# Fitting a nanobody to a bacterial DUF503 family protein

The target, a bacterial DUF503 family protein, offers a helix and neighboring strand crowded with charged side chains. Water already solvates those groups well, so a binder has to repay the cost of covering them.

Target sequence: MVFSLGRIALYLREKPPSLKEKRRVVKSLKDRIRARFNVSISEVDNQDLRHRATLGIALVCSDRKQAQTISDRIVEFIREAKKVEIIEHDFIIENY

Starting nanobody (VHH): QVQLVESGGGVVQPGRSLRLSCAASGSISNITDVGWYRQAPGKQRELVASIFLNSGFINYADSVKGRFTISRDNSKNTMYLQMNSLKPEDTAVYYCYAWKASSSGGRSDRSTGYWGQGTQVTVSS

Every structure and binding outcome here is computed, and none is measured. Numbering is sequential along each chain and follows no antibody scheme. A script chooses the mutations and makes each mutant from the running best.

## Trp99Phe

In our computational screen, Trp99Phe in CDR3 is predicted to strengthen binding. The starting design cannot be placed reliably, so the tryptophan's contacts are unknown. The phenylalanine nestles against target Arg79, Ile86, Ile87 and His89, where helix meets strand. A smaller, nonpolar ring plausibly fits there better than an indole. This mutant becomes the running best.

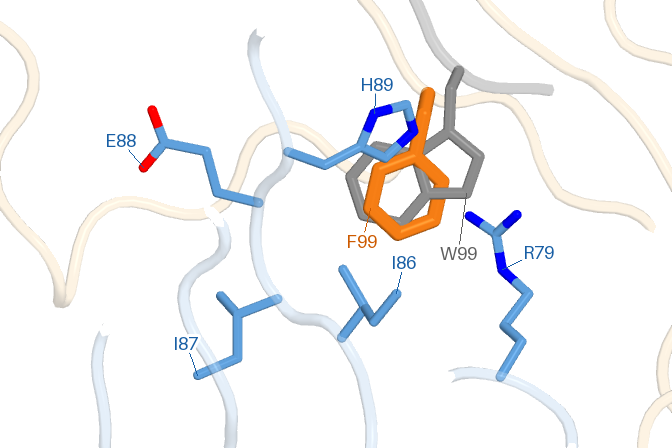
Trp99Phe, with the old side chain gray, the new one orange, and target Arg79, Ile86, Ile87, Glu88 and His89 blue. Throughout, dashed lines are the polar contacts of just the one model drawn; the description keeps to bonds found in a majority of the models.

## Ser55Asn

Carrying Ser55Asn in CDR2, the nanobody is predicted to bind much more weakly than the running best. The serine hydrogen-bonds to target Asp72, whereas the mutant has no dependable placement. Asparagine can also donate hydrogen bonds, but its longer reach may not suit the spacing.

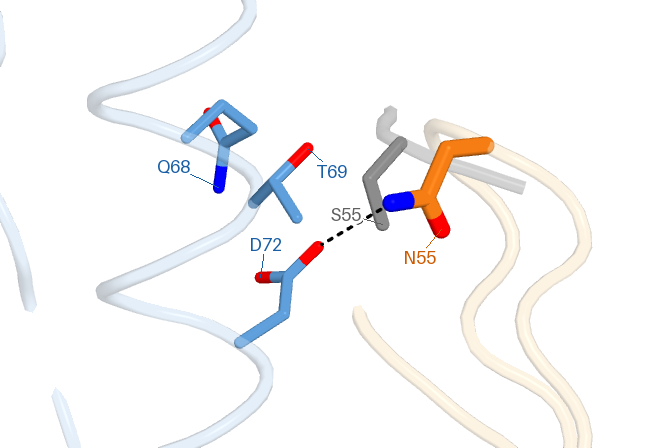
Ser55Asn beside target Gln68, Thr69 and Asp72.

## Phe57Pro

Where Phe57Pro is made in CDR2, predicted affinity drops sharply. The phenylalanine lies against Arg73 and Glu76 on the target helix, and the mutant's position is uncertain. Proline removes the aromatic face and restricts the backbone, and either could be responsible.

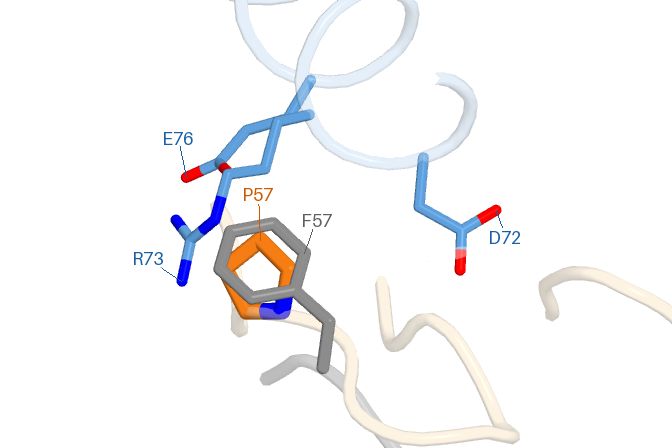
Phe57Pro beside target Asp72, Arg73 and Glu76.

## Phe99Tyr and Ser108Leu

In our screen, Phe99Tyr with Ser108Leu, both in CDR3, is predicted to weaken binding. Binder Phe99 sits against target Arg79, Ile86, Ile87 and His89, while binder Ser108 has no consistent partner. The mutant gives no trustworthy complex. A hydroxyl beside the isoleucines could be costly, but this pair cannot separate that from the leucine's effect.

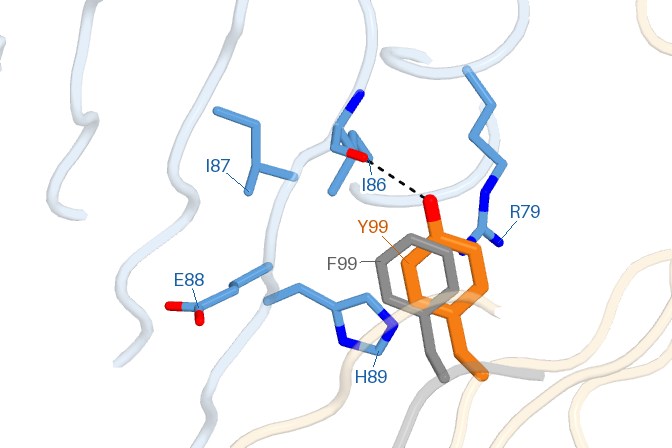
Phe99Tyr among target Arg79, Ile86, Ile87 and His89.

## Phe57Asn

With Phe57Asn, the nanobody is expected to be a far weaker binder than the running best. The ring that covers target Arg73 and Glu76 is gone, and no clear binding mode remains. Asparagine lacks proline's backbone restriction, so the likelier shared cause is the loss of a broad surface against those side chains' carbon stems.

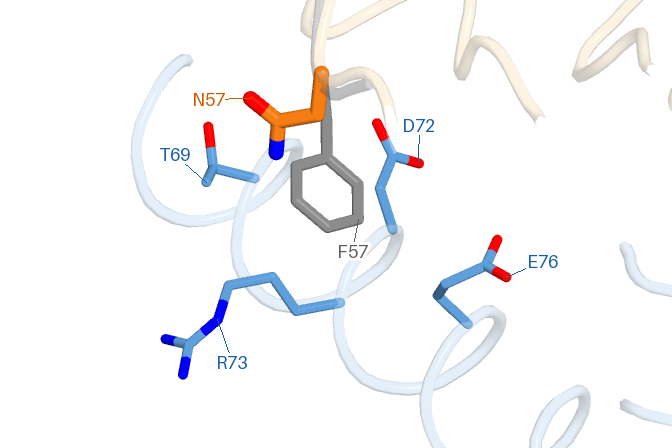
Phe57Asn, overlaid on the earlier design's pose, near target Asp72, Arg73 and Glu76.

## Ser102Leu

Where Ser102Leu is made in CDR3, computed affinity slips. The serine has no lasting contact with the target, and the mutant cannot be placed with confidence, so contacts do not explain the loss.

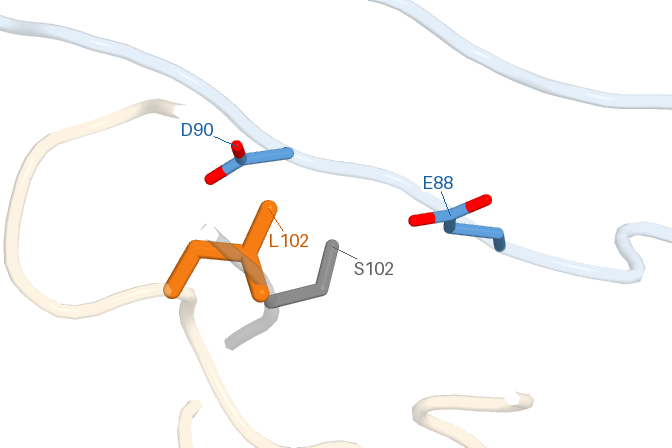
Ser102Leu with target Glu88 and Asp90.

## Ser55Thr and Ser103His

The screen predicts that Ser55Thr with Ser103His greatly weakens binding. Binder Ser55 hydrogen-bonds to target Asp72, Ser103 in CDR3 has no regular partner, and the mutant's placement is unreliable. Threonine keeps the hydroxyl, so its extra methyl may crowd the helix, although the histidine could also contribute.

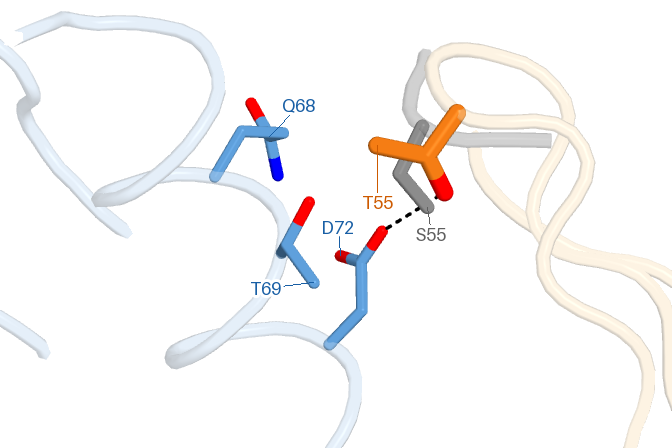
Ser55Thr beside target Gln68, Thr69 and Asp72.

## Thr32Asn and Phe99Asn

Carrying Thr32Asn and Phe99Asn, the nanobody is modelled as a much weaker binder than the running best. Thr32 in CDR1 only grazes target His89, while binder Phe99 rests against that histidine, Arg79, Ile86 and Ile87. No reliable complex emerges. Replacing the ring with a small polar amide is the likelier cause, but neither mutation is isolated.

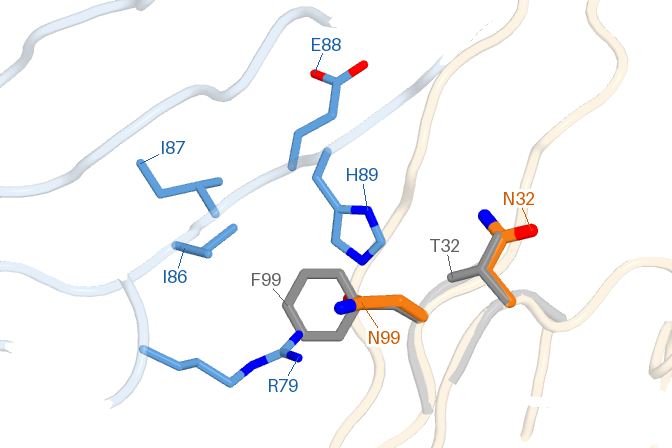
Phe99Asn and Thr32Asn, overlaid on the earlier design's pose, with target Arg79, Ile86, Ile87 and His89.

## Ser55His

With Ser55His in place, predicted affinity falls steeply. Serine's hydrogen bond to target Asp72 gives way to an uncertain arrangement. Asparagine, threonine and histidine can all hydrogen-bond and are all bulkier than serine, which suggests that polarity is not enough here and the side chain must also be small.

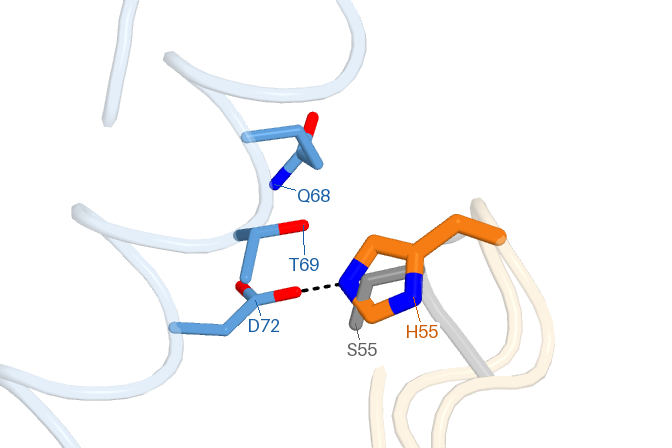
Ser55His beside target Gln68, Thr69 and Asp72.

## Thr32Tyr

In our screen, Thr32Tyr is predicted to weaken binding. The threonine just brushes target His89, and the mutant has no well-defined docking position. A ring offers more surface, but the threonine may matter more for shaping CDR1 than for touching the target.

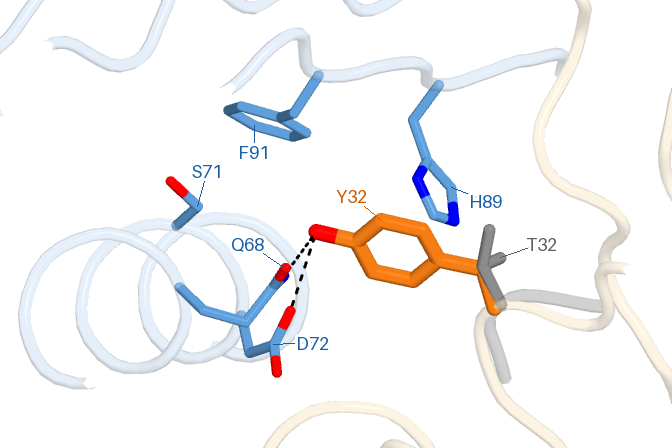
Thr32Tyr near target Gln68, Asp72, His89 and Phe91.

## Asp33Ser and Arg107Lys

Carrying Asp33Ser and Arg107Lys, the nanobody is expected to bind far more weakly than the running best. Asp33 in CDR1 forms a salt bridge with target Arg79 and a hydrogen bond to target His89. Arg107 in CDR3 has no stable partner at this stage. The mutant's contacts cannot be trusted, but lysine preserves the positive charge, so suspicion falls on the lost carboxylate.

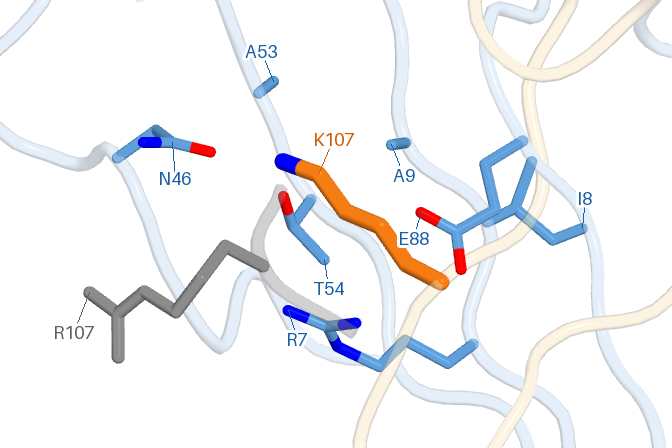
Arg107Lys, overlaid on the earlier design's pose, with target residues including Arg7, Asn46 and Glu88.

## Arg110Tyr

Where Arg110Tyr is made in CDR3, modelled affinity declines. The arginine makes only glancing contact with target Glu88, and the mutant's orientation is unresolved. Losing a positive charge near an acidic strand may matter, though so light a contact is thin evidence.

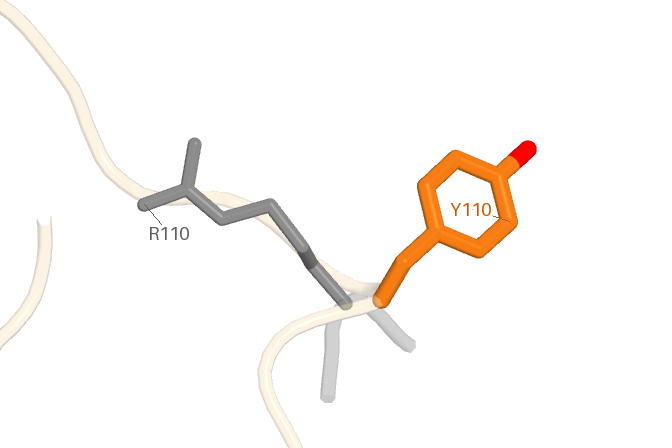
Arg110Tyr, with no target residue close enough to draw.

## Phe99Tyr

The screen predicts that Phe99Tyr alone weakens binding, so the earlier Ser108Leu is not needed for a loss. Phenylalanine's fit against target Arg79, Ile86, Ile87 and His89 gives way to an uncertain complex. Tyrosine and tryptophan both add bulk and a polar group, which this partly greasy spot apparently accommodates less well.

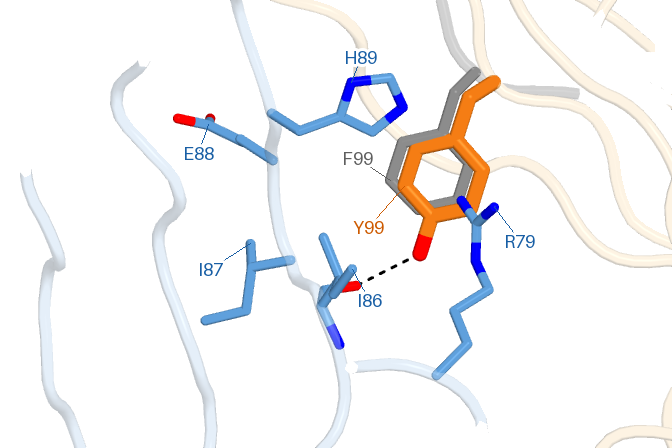
Phe99Tyr among target Arg79, Ile86, Ile87 and His89.

## Asp33Ser

With Asp33Ser alone, the nanobody is predicted to be a far weaker binder than the running best. No convincing placement survives, even with binder Arg107 intact. Serine is neutral and shorter, so it cannot replace the salt bridge to target Arg79 and may not reach target His89. The aspartate looks like an anchor.

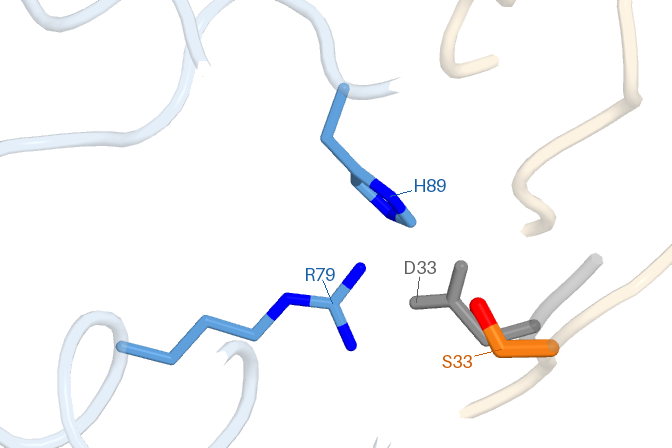
Asp33Ser with target Arg79 and His89.

## Phe52Asn

Where Phe52Asn is made in CDR2, predicted affinity climbs sharply. The phenylalanine presses against target Asp72, Val75 and Glu76. Asparagine gives up the valine, stays against both acids and adds a hydrogen bond to Glu76. The ring probably screens those carboxylates from water without compensation, whereas the amide offers a partner.

Elsewhere, binder Gln44 gains contact with target Lys82. Binder Arg45 loses its salt bridge to target Glu85 and backbone hydrogen bond to target Arg13, and binder Asn59 loses its hydrogen bond to target Glu76. Like charges also approach, with binder Asp33 near target Glu76 and binder Arg45 near target Arg13. Despite these apparent costs, Phe52Asn joins Trp99Phe in the running best.

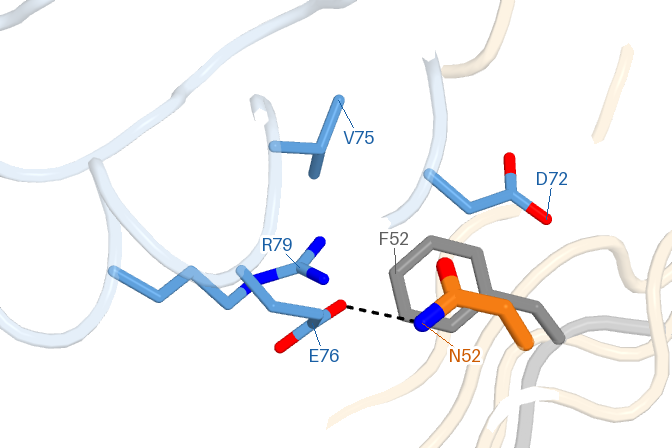
Phe52Asn beside target Asp72, Val75, Glu76 and Arg79.

## Phe57Tyr and Asp109Asn

In our screen, Phe57Tyr with Asp109Asn is predicted to strengthen binding. Tyrosine keeps the ring against target Arg73 and Glu76. In CDR3, asparagine retains the backbone hydrogen bond to target Asp90 and the main-chain pairing with target Phe91. Binder Thr112 now meets target Glu88, while binder Gly113 loses its backbone bond to target Ile87 and binder Trp115 lets go of target Glu85.

Removing a negative charge beside target Asp90 may ease repulsion, and tyrosine may suit its polar surroundings, but neither mutation can be credited alone. Both are carried forward.

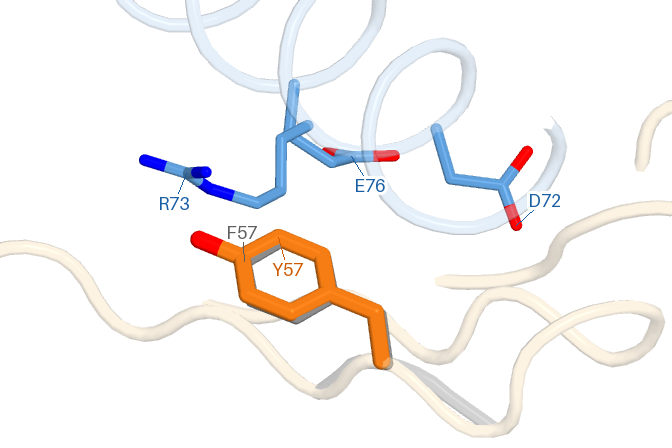
Phe57Tyr beside target Asp72, Arg73 and Glu76.

## Asn52Gly

Carrying Asn52Gly, the nanobody is computed to bind much more weakly than the running best. Glycine hardly reaches target Asp72 and Glu76 and loses asparagine's hydrogen bond to the latter. New contacts appear, including binder Leu47 against target Glu80, but binder Tyr37 leaves target Arg79 and binder Glu46 loses its salt bridge to target Lys82. Asparagine's advantage therefore seems to involve the amide itself, beyond simply removing a ring.

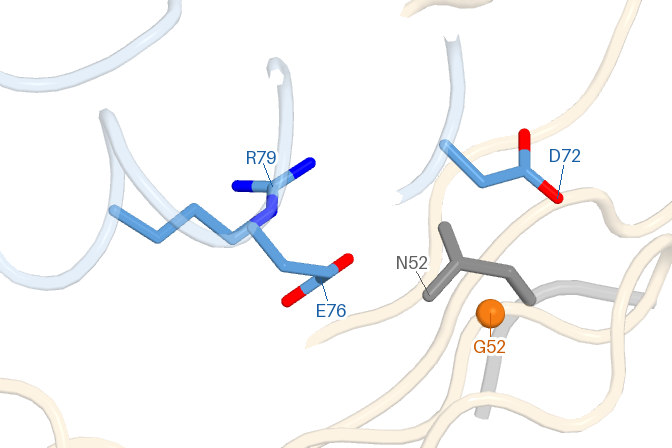
Asn52Gly beside target Asp72, Glu76 and Arg79.

## Gly113Arg

Where Gly113Arg is made in CDR3, expected affinity drops steeply. Glycine only skims target Ile87. Arginine lies against that residue, pairs with its backbone, hydrogen-bonds to the backbone of target Ile86 and forms a salt bridge with target Glu85. However, binder Asn52 loses its hydrogen bond to target Glu76, and framework Gln44 and Arg45 rearrange their contacts. The local gains may come at the price of a poorer fit elsewhere.

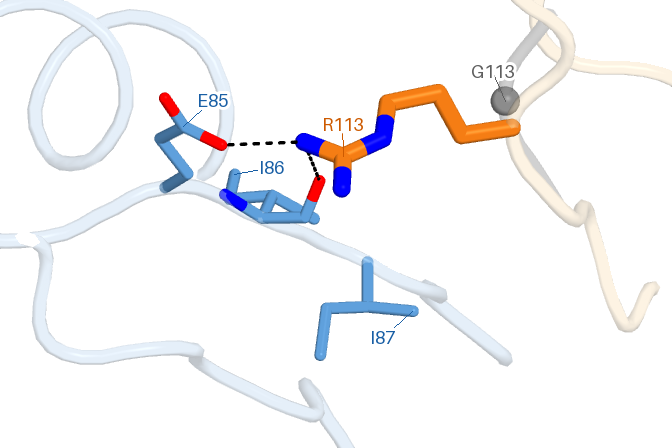
Gly113Arg beside target Glu85, Ile86 and Ile87.

## Thr32Leu

The screen predicts that Thr32Leu greatly weakens binding. Leucine turns threonine's faint touch on target His89 into fuller contact. Among other shifts, binder Arg45 gains a salt bridge to target Glu85, while binder Arg107 loses one to target Glu94 and binder Gln44 leaves target Lys82. These trades do not clearly explain so large a loss, though a change in CDR1 shape would fit the other replacements here.

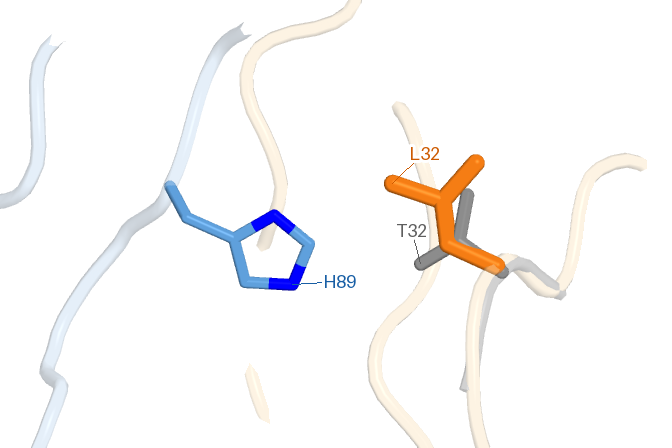
Thr32Leu beside target His89.

## The resulting design

The best design overall carries Trp99Phe, Phe52Asn, Phe57Tyr and Asp109Asn. It is predicted to bind far better than the start, with a confidently modelled interface.

Final sequence: QVQLVESGGGVVQPGRSLRLSCAASGSISNITDVGWYRQAPGKQRELVASINLNSGYINYADSVKGRFTISRDNSKNTMYLQMNSLKPEDTAVYYCYAFKASSSGGRSNRSTGYWGQGTQVTVSS

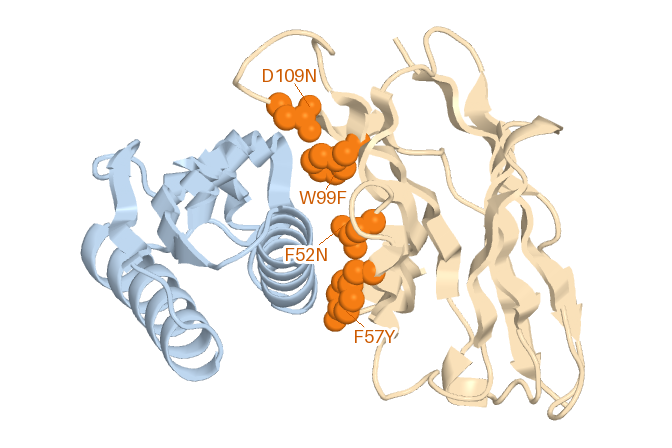
The whole final complex, with the target pale blue, the binder pale orange and the side chains that differ from the start as orange spheres.

## What this target wants from a binder

Along the target helix, the predictions favor compact hydrogen-bond donors facing the acids: binder Ser55 at target Asp72, and binder Asn52 at target Glu76. They also favor an aromatic ring at binder position 57, across target Arg73 and Glu76. Where helix meets strand, they favor binder Asp33 paired with target Arg79, and the plain ring of binder Phe99 against target Ile86 and Ile87.

Along the strand, the modelled binder pairs its backbone at Asn109 and Ser111 with target Phe91 and His89, while its Arg107 and Arg110 form salt bridges with target Glu94 and Glu88. A neutral residue at binder position 109 is supported only together with Tyr57.

In the binder, the predictions argue against enlarging Ser55, removing the ring at 57 or the charge at 33, putting phenylalanine or glycine at 52, and putting tyrosine or tryptophan at 99. They also favor keeping Thr32, Ser102, Arg110 and Gly113, even where a larger side chain would add local contacts.